The target is large subunit ribosomal protein L7A, or a domain of it. The site of interest spans one face of a helix, the loop leading into it and the neighbouring strands.

Target sequence: MHRLKQEPKVIGTKQTIRALDKGIAETLFVAKNAQKQVTLRALELAERQGIDVVFVDTMEELAKACEVEVETATAALIKN

Starting nanobody sequence: EVQLVESGGGLVQPGGSLRLSCAASGYDFRFFPMGWYRQAPGKGREFVAAIEFRVKPNYADSVKGRFTISRDNSKNTVYLQMNSLRAEDTAVYYCAASDTLDPDYVYWGQGTQVTVSS

Predicted starting complex, target first:
Amino acid sequence: MHRLKQEPKVIGTKQTIRALDKGIAETLFVAKNAQKQVTLRALELAERQGIDVVFVDTMEELAKACEVEVETATAALIKN
Amino acid sequence: EVQLVESGGGLVQPGGSLRLSCAASGYDFRFFPMGWYRQAPGKGREFVAAIEFRVKPNYADSVKGRFTISRDNSKNTVYLQMNSLRAEDTAVYYCAASDTLDPDYVYWGQGTQVTVSS
């Protein structure tokens, strides 16, 4: 989780999906309490590409780790 | 619309085996928790087994070593293999699914009756 504060990242579902589509995502972070219609596409892309998936208990915890005030369903670390 | 359809229930003698199936439509089992619950007459619904994305399956203590949950993603189907059945396993068995990655089950099938009787 501390990697989200210190490493290049994208935050939020649209940006996370875009990074996965471009093949530049290294690690996917997904909040476990987010609705399936929000997280399904990111999970599918990560599984297809063999990207590590880190589960976070809540959207609030993921938002805190990303240092944003808005509940966050997904985020991704970006390849260097 | 999410639909879950259980099958494979029936009457079996103690020590016997059954395999339950849960076929889903309108739902992608690959990533979201699925579980089996059961309800005996006059009792509450109790947890039996669950399968989750990239997590080891987990089981109620009363069925560990006898029941196995598995999934076939190509058929969008979850199975419960029940071995060494006992009279106490008699119940209606329900398939359940979550709409988050937490096992907070909101979709339920109609149930399939399992009866273990000598």

Residues are numbered sequentially along each chain, not by an antibody scheme. Every structure and change in binding here is computed, and none is measured. Each mutant is compared with its parent, the best design up to that point.

## Positions 28, 53 and 54

What binding should we expect from a binder carrying Asp28→Tyr, Phe53→Tyr and Arg54→Gly? It is predicted to be impaired, so the parent stays. In the parent, Asp28 rests on the target's Leu40, Phe53 on its Glu47 and Phe55, and Arg54 forms a salt bridge with its Glu47. The mutant cannot be placed reliably, and the blame cannot be divided among the mutations.

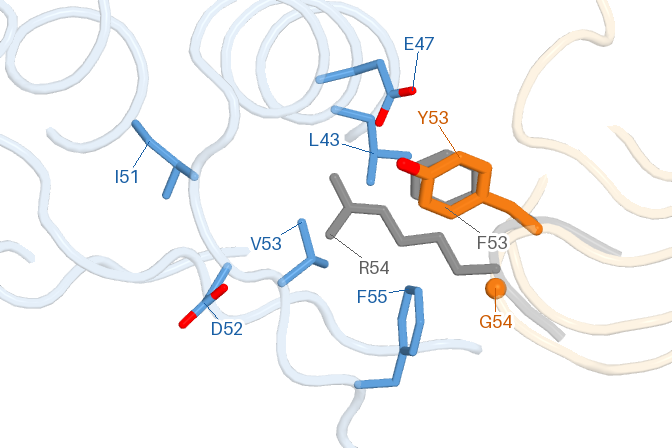
Phe53→Tyr and Arg54→Gly overlaid on the parent's pose near target Glu47, Val53 and Phe55, with old side chains gray, new ones orange and target residues blue. Each close-up shows one of several predicted models, with close polar atoms joined by dashes; the discussion ignores those that don't recur across predictions.

## Position 54

Were the binder to carry only Arg54→Asn, how would it fare? Worse than the parent, the prediction says, and arginine is retained. Besides pairing with the target's Glu47, arginine lies against its Val53. The mutant's pose is uncertain, but a short, neutral asparagine presumably lacks the charge and reach for this job, as would glycine.

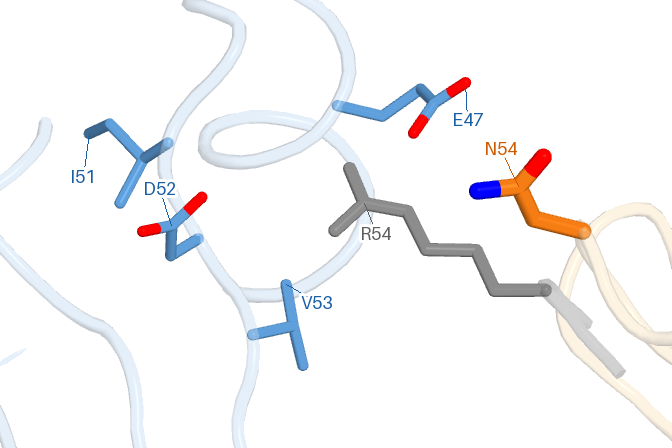
Arg54→Asn overlaid on the parent's pose, near target Glu47, Asp52 and Val53.

## Position 32

Does the Phe32→Tyr mutant gain or lose affinity? It gains predicted affinity and becomes the parent. The phenylalanine in CDR1 touches only the target's Lys36. Tyrosine keeps that contact, packs against target Leu40 and Leu43, and hydrogen-bonds to Thr39 and the backbone of Leu40. The added hydroxyl seems to anchor the ring against the helix, where polar partners lie among greasy side chains.

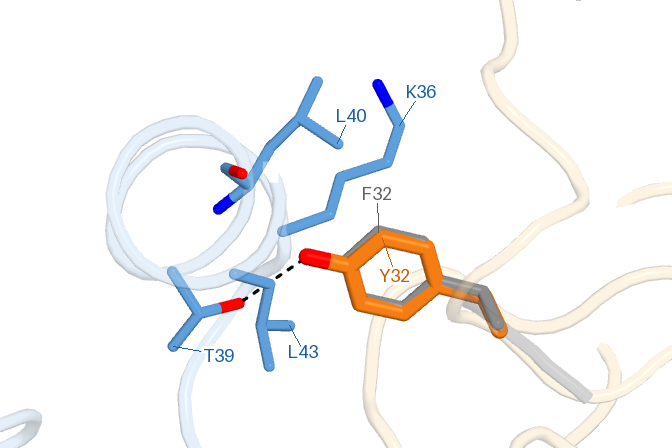
Phe32→Tyr with target Lys36, Thr39, Leu40 and Leu43.

## Position 102

What is the net effect of Asp102→Thr in CDR3? Essentially none is predicted, and the parent stands. Both residues lean on the target's Lys32, though the mutant loses a backbone hydrogen bond to it. Apparently neither that bond nor the negative charge is essential here.

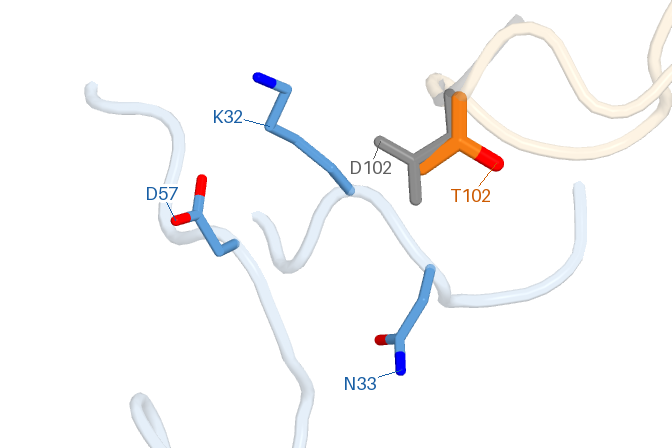
Asp102→Thr with target Lys32, Asn33 and Asp57.

## Position 27

Does Tyr27→Phe enhance binding? No, predicted binding falls steeply, and tyrosine stays. This CDR1 ring lies against the target's Lys36, and without its hydroxyl the binder finds no dependable pose. The contacts do not explain so large a loss, since phenylalanine could in principle pack in the same way.

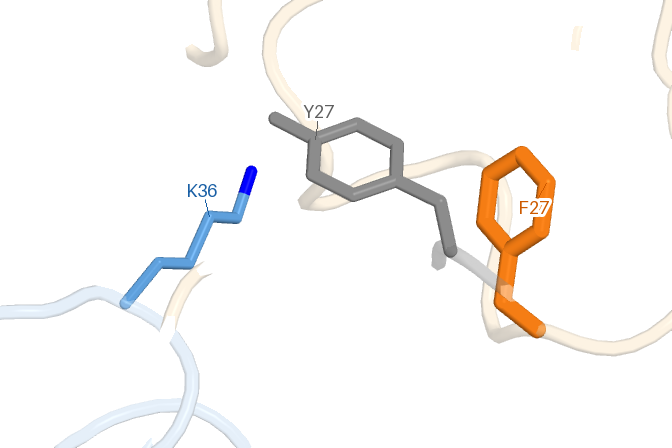
Tyr27→Phe beside target Lys36.

## Positions 27, 31 and 100

What should we expect of Tyr27→Asp, Phe31→Thr and Thr100→Glu together? Modelled binding is severely impaired, and none is kept. In the parent, Tyr27 meets target Lys36, Phe31 covers target Leu40, Leu43, Glu44 and Glu47, and Thr100 sits against the target's loop. No reliable pose emerges for the mutant. Removing aromatic surface while adding acids could well spoil the packing, though no single mutation can be held responsible.

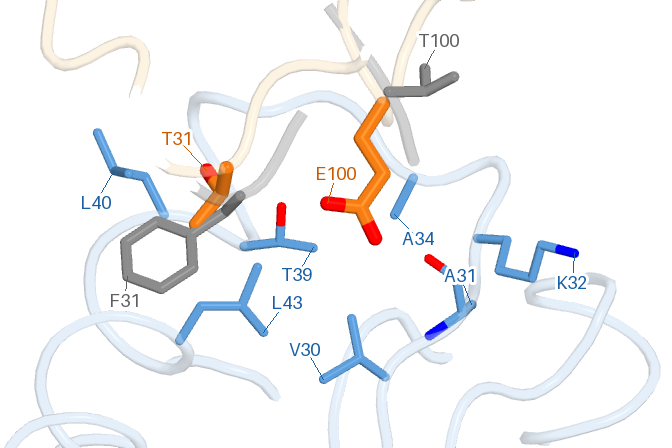
Thr100→Glu and Phe31→Thr overlaid on the parent's pose, with target Lys32, Ala34, Leu40 and Leu43.

## Position 29

How would the binder fare with Phe29→Ala? Far better in the prediction, and this mutant becomes the parent. Neither residue makes a lasting contact with the target, so direct contacts cannot explain the gain. Perhaps removing a bulky ring lets CDR1 settle into a shape that presents its other side chains better.

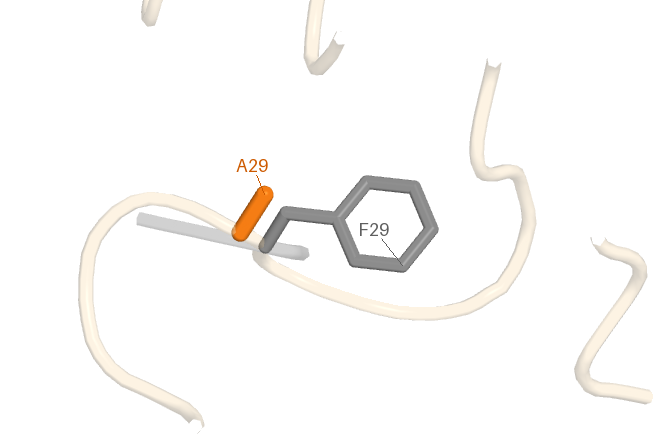
Phe29→Ala, with no target residue near enough to draw.

## Position 99

Is affinity gained or lost with Asp99→Thr? The mutant loses computed affinity and is set aside. This CDR3 position keeps its backbone hydrogen bond to target Lys36, and threonine adds a hydrogen bond to target Gln35. The binder's Arg54 and Thr100 also pick up packing against target Val53 and Gln35, respectively. These additions leave the loss unexplained, and they warn us against judging a design by its contacts alone.

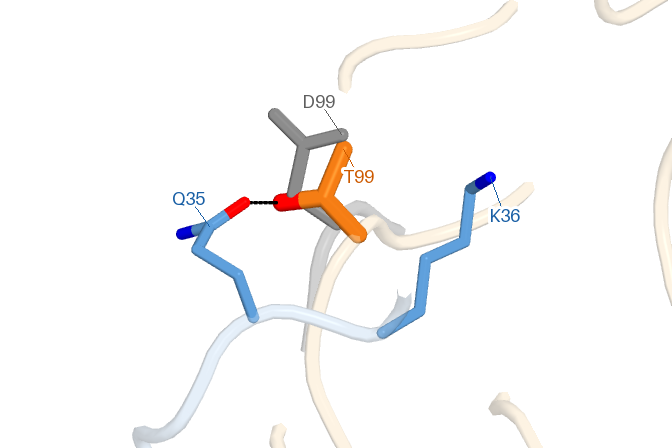
Asp99→Thr with target Gln35 and Lys36.

## Positions 31, 32 and 53

What do Phe31→Asn, Tyr32→Met and Phe53→Val add up to? A large net loss in predicted binding, so the parent stays. Its Phe31 and Tyr32 cover the target's helix around Leu40 and Leu43, while its Phe53 meets target Phe55. The mutant has no trustworthy pose. It gives up all three rings and the tyrosine hydroxyl, which together plausibly account for the loss.

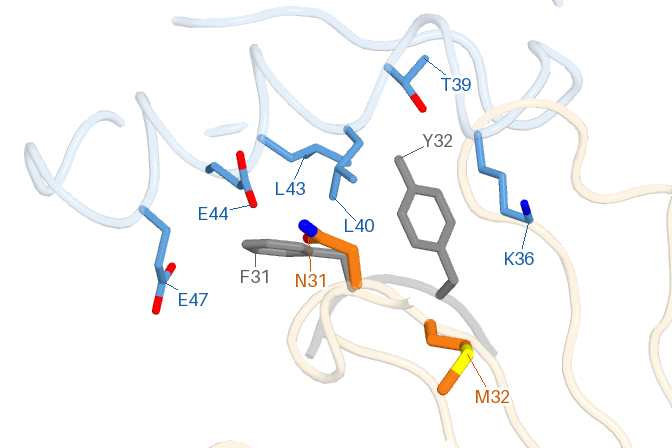
Tyr32→Met and Phe31→Asn overlaid on the parent's pose, with target Thr39, Leu40, Leu43 and Glu44.

## Positions 53, 102 and 105

Do Phe53→Met, Asp102→Thr and Tyr105→Phe enhance binding? Yes, modelled binding improves, and all three pass into the new parent. Methionine, flexible and nonpolar, takes over the packing against target Phe55. Thr102 still touches target Lys32 but gives up the backbone hydrogen bond and salt bridge that aspartate makes in the outgoing parent. Position 105 has no persistent target contact either way.

Elsewhere, the binder's Glu52 gains a salt bridge to target Lys32 and its Arg54 reaches target Phe55, while its Arg30 loses a salt bridge to target Glu44. Asp102→Thr alone makes little predicted difference in an earlier parent, but that does not tell us which mutation helps here.

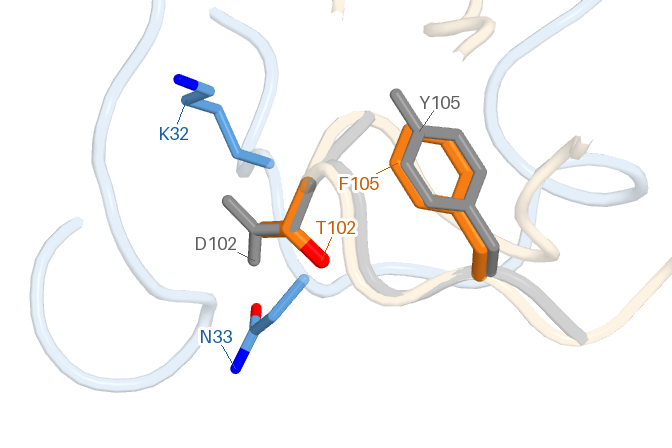
Asp102→Thr and Tyr105→Phe with target Lys32 and Asn33.

## Position 26

What outcome should we expect from Gly26→Glu? Predicted binding is comparable to that of the parent, which is retained. Glycine only grazes the target's Lys36, and glutamate holds no stable contact at all. Placing an acid in the neighbourhood of a lysine does not guarantee a salt bridge.

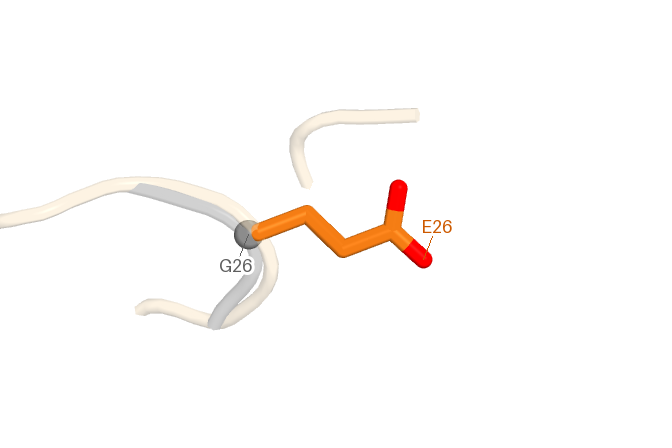
Gly26→Glu, with no target residue close enough to show.

## Position 31

Were the binder to carry Phe31→Leu, how would it compare? It is expected to bind worse, so phenylalanine stays. The ring spans target Leu40, Leu43, Glu44 and Glu47, whereas leucine reaches only Leu43 and Glu44. The binder's Asp28 also loses touch with target Leu40. Being hydrophobic seems insufficient here: this helix face appears to favor a broad, flat side chain.

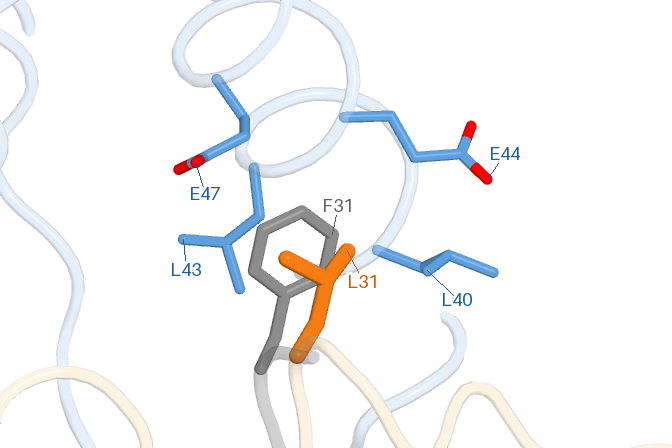
Phe31→Leu with target Leu40, Leu43, Glu44 and Glu47.

## Proline at 101

Does Leu101→Pro raise or lower affinity? It lowers predicted affinity sharply and is dropped. Leu101, in CDR3, nestles among target Lys32, Leu43 and Phe55, and its backbone hydrogen-bonds to that of Lys32. The mutant cannot be positioned with confidence. Proline has no backbone NH to donate, restricts the loop's shape and offers less reach, any of which could matter.

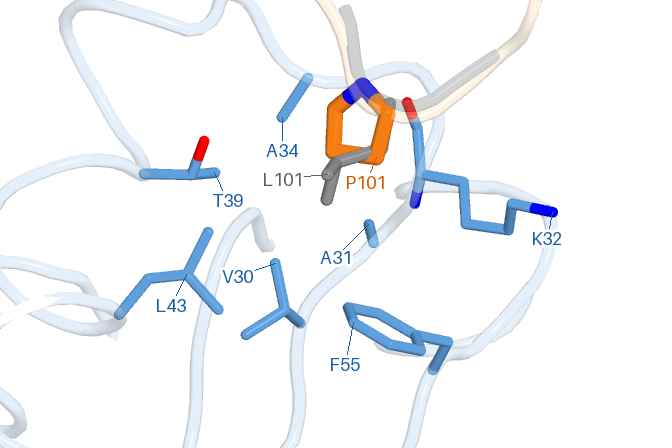
Leu101→Pro overlaid on the parent's pose, with target Lys32, Leu43 and Phe55.

## Lysine at 101

What is the net effect of Leu101→Lys? A large loss in computed binding, leaving the parent unchanged. Lysine could preserve the backbone bond to target Lys32, yet no convincing pose is found. A positive charge is probably unwelcome beside that lysine, in a spot lined by the target's nonpolar Leu43 and Phe55.

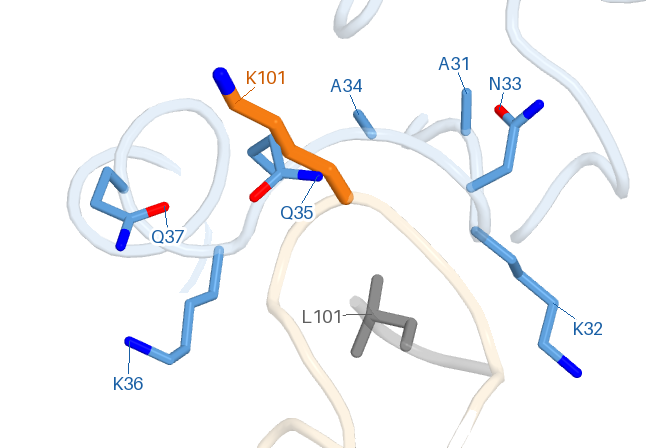
Leu101→Lys overlaid on the parent's pose, with target residues Ala31 through Gln37.

## Phenylalanine at 101

Does Leu101→Phe strengthen binding? No, it is predicted to weaken it greatly, and leucine stays. Phenylalanine keeps leucine's contacts and adds target Val30 and Thr39. Meanwhile the binder's Glu52 loses its salt bridge to target Lys32, and its Arg30 gains one to target Glu47. The larger ring may fit only by shifting the interface. Taken with proline and lysine, this suggests that shape matters here as well as hydrophobicity.

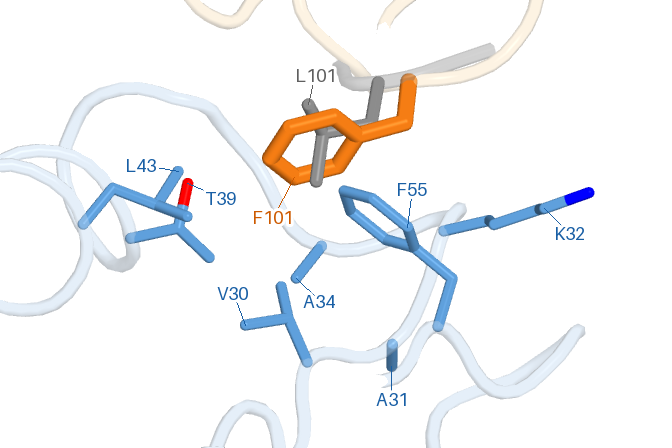
Leu101→Phe with target Val30, Lys32, Thr39, Leu43 and Phe55.

## Position 52

What binding do we expect with Glu52→Tyr in CDR2? It is impaired in the prediction, and glutamate is kept. Glutamate forms a salt bridge with target Lys32, while tyrosine makes no sustained contact. The missing charge pair is the simplest explanation.

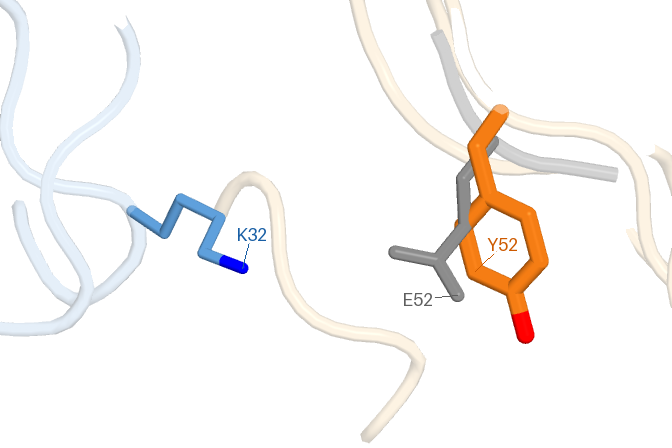
Glu52→Tyr with target Lys32.

## Position 100

How would a binder with Thr100→Ile fare? Far worse by prediction, so the parent stays. Threonine sits against Asn33 and Ala34 in the target's loop, and the mutant's placement is unresolved. Isoleucine is similarly branched but larger and without a hydroxyl, so this spot may call for something small and polar. That would also fit the earlier mutant containing Glu100, although it carries other mutations.

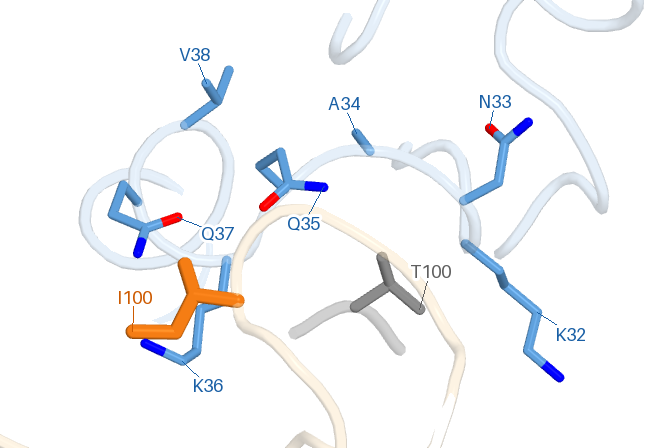
Thr100→Ile overlaid on the parent's pose, with target Asn33, Ala34 and Gln35.

## What the target wants

The best design overall carries Phe29→Ala, Phe32→Tyr, Phe53→Met, Asp102→Thr and Tyr105→Phe. It is predicted to bind far better than the starting nanobody, with a confidently modelled interface.

Final sequence: EVQLVESGGGLVQPGGSLRLSCAASGYDARFYPMGWYRQAPGKGREFVAAIEMRVKPNYADSVKGRFTISRDNSKNTVYLQMNSLRAEDTAVYYCAASDTLTPDFVYWGQGTQVTVSS

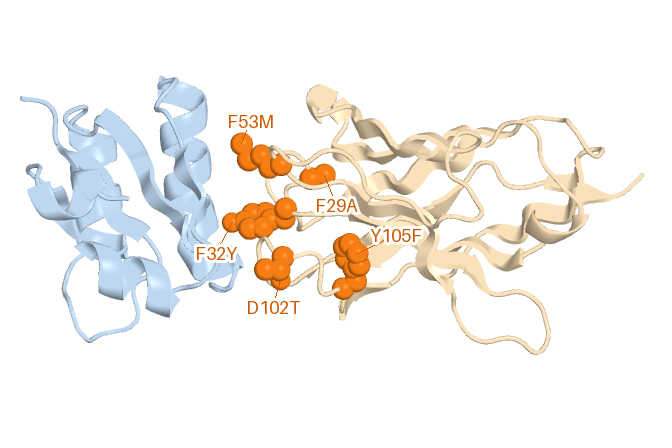
The whole final complex, with the target pale blue, the binder pale orange and side chains that differ from the start as orange spheres.

Along the target's helix, the predictions favor aromatic residues in CDR1: Tyr27 against target Lys36, Phe31 across target Leu40 through Glu47, and Tyr32 hydrogen-bonded to target Thr39 and the helix backbone. Tyrosine is preferred to phenylalanine at both 27 and 32. At binder position 29, which has no steady contact, alanine is much preferred to phenylalanine.

Along the target's loop, they favor Asp99, a small polar Thr100 and an aliphatic Leu101 in CDR3, with backbone hydrogen bonds to target Lys36 and Lys32. In CDR2, they favor an acid at 52 to pair with target Lys32, a nonpolar side chain at 53 against target Phe55, and arginine at 54, which pairs with target Asp52 in the final design.

Binder positions 26 and 102 tolerate the mutations tried. The predictions argue against shrinking the aromatic residues on the helix, removing the CDR2 charges, replacing Asp99 with threonine, enlarging Thr100, or putting proline, lysine or phenylalanine at 101, even where a mutation adds contacts.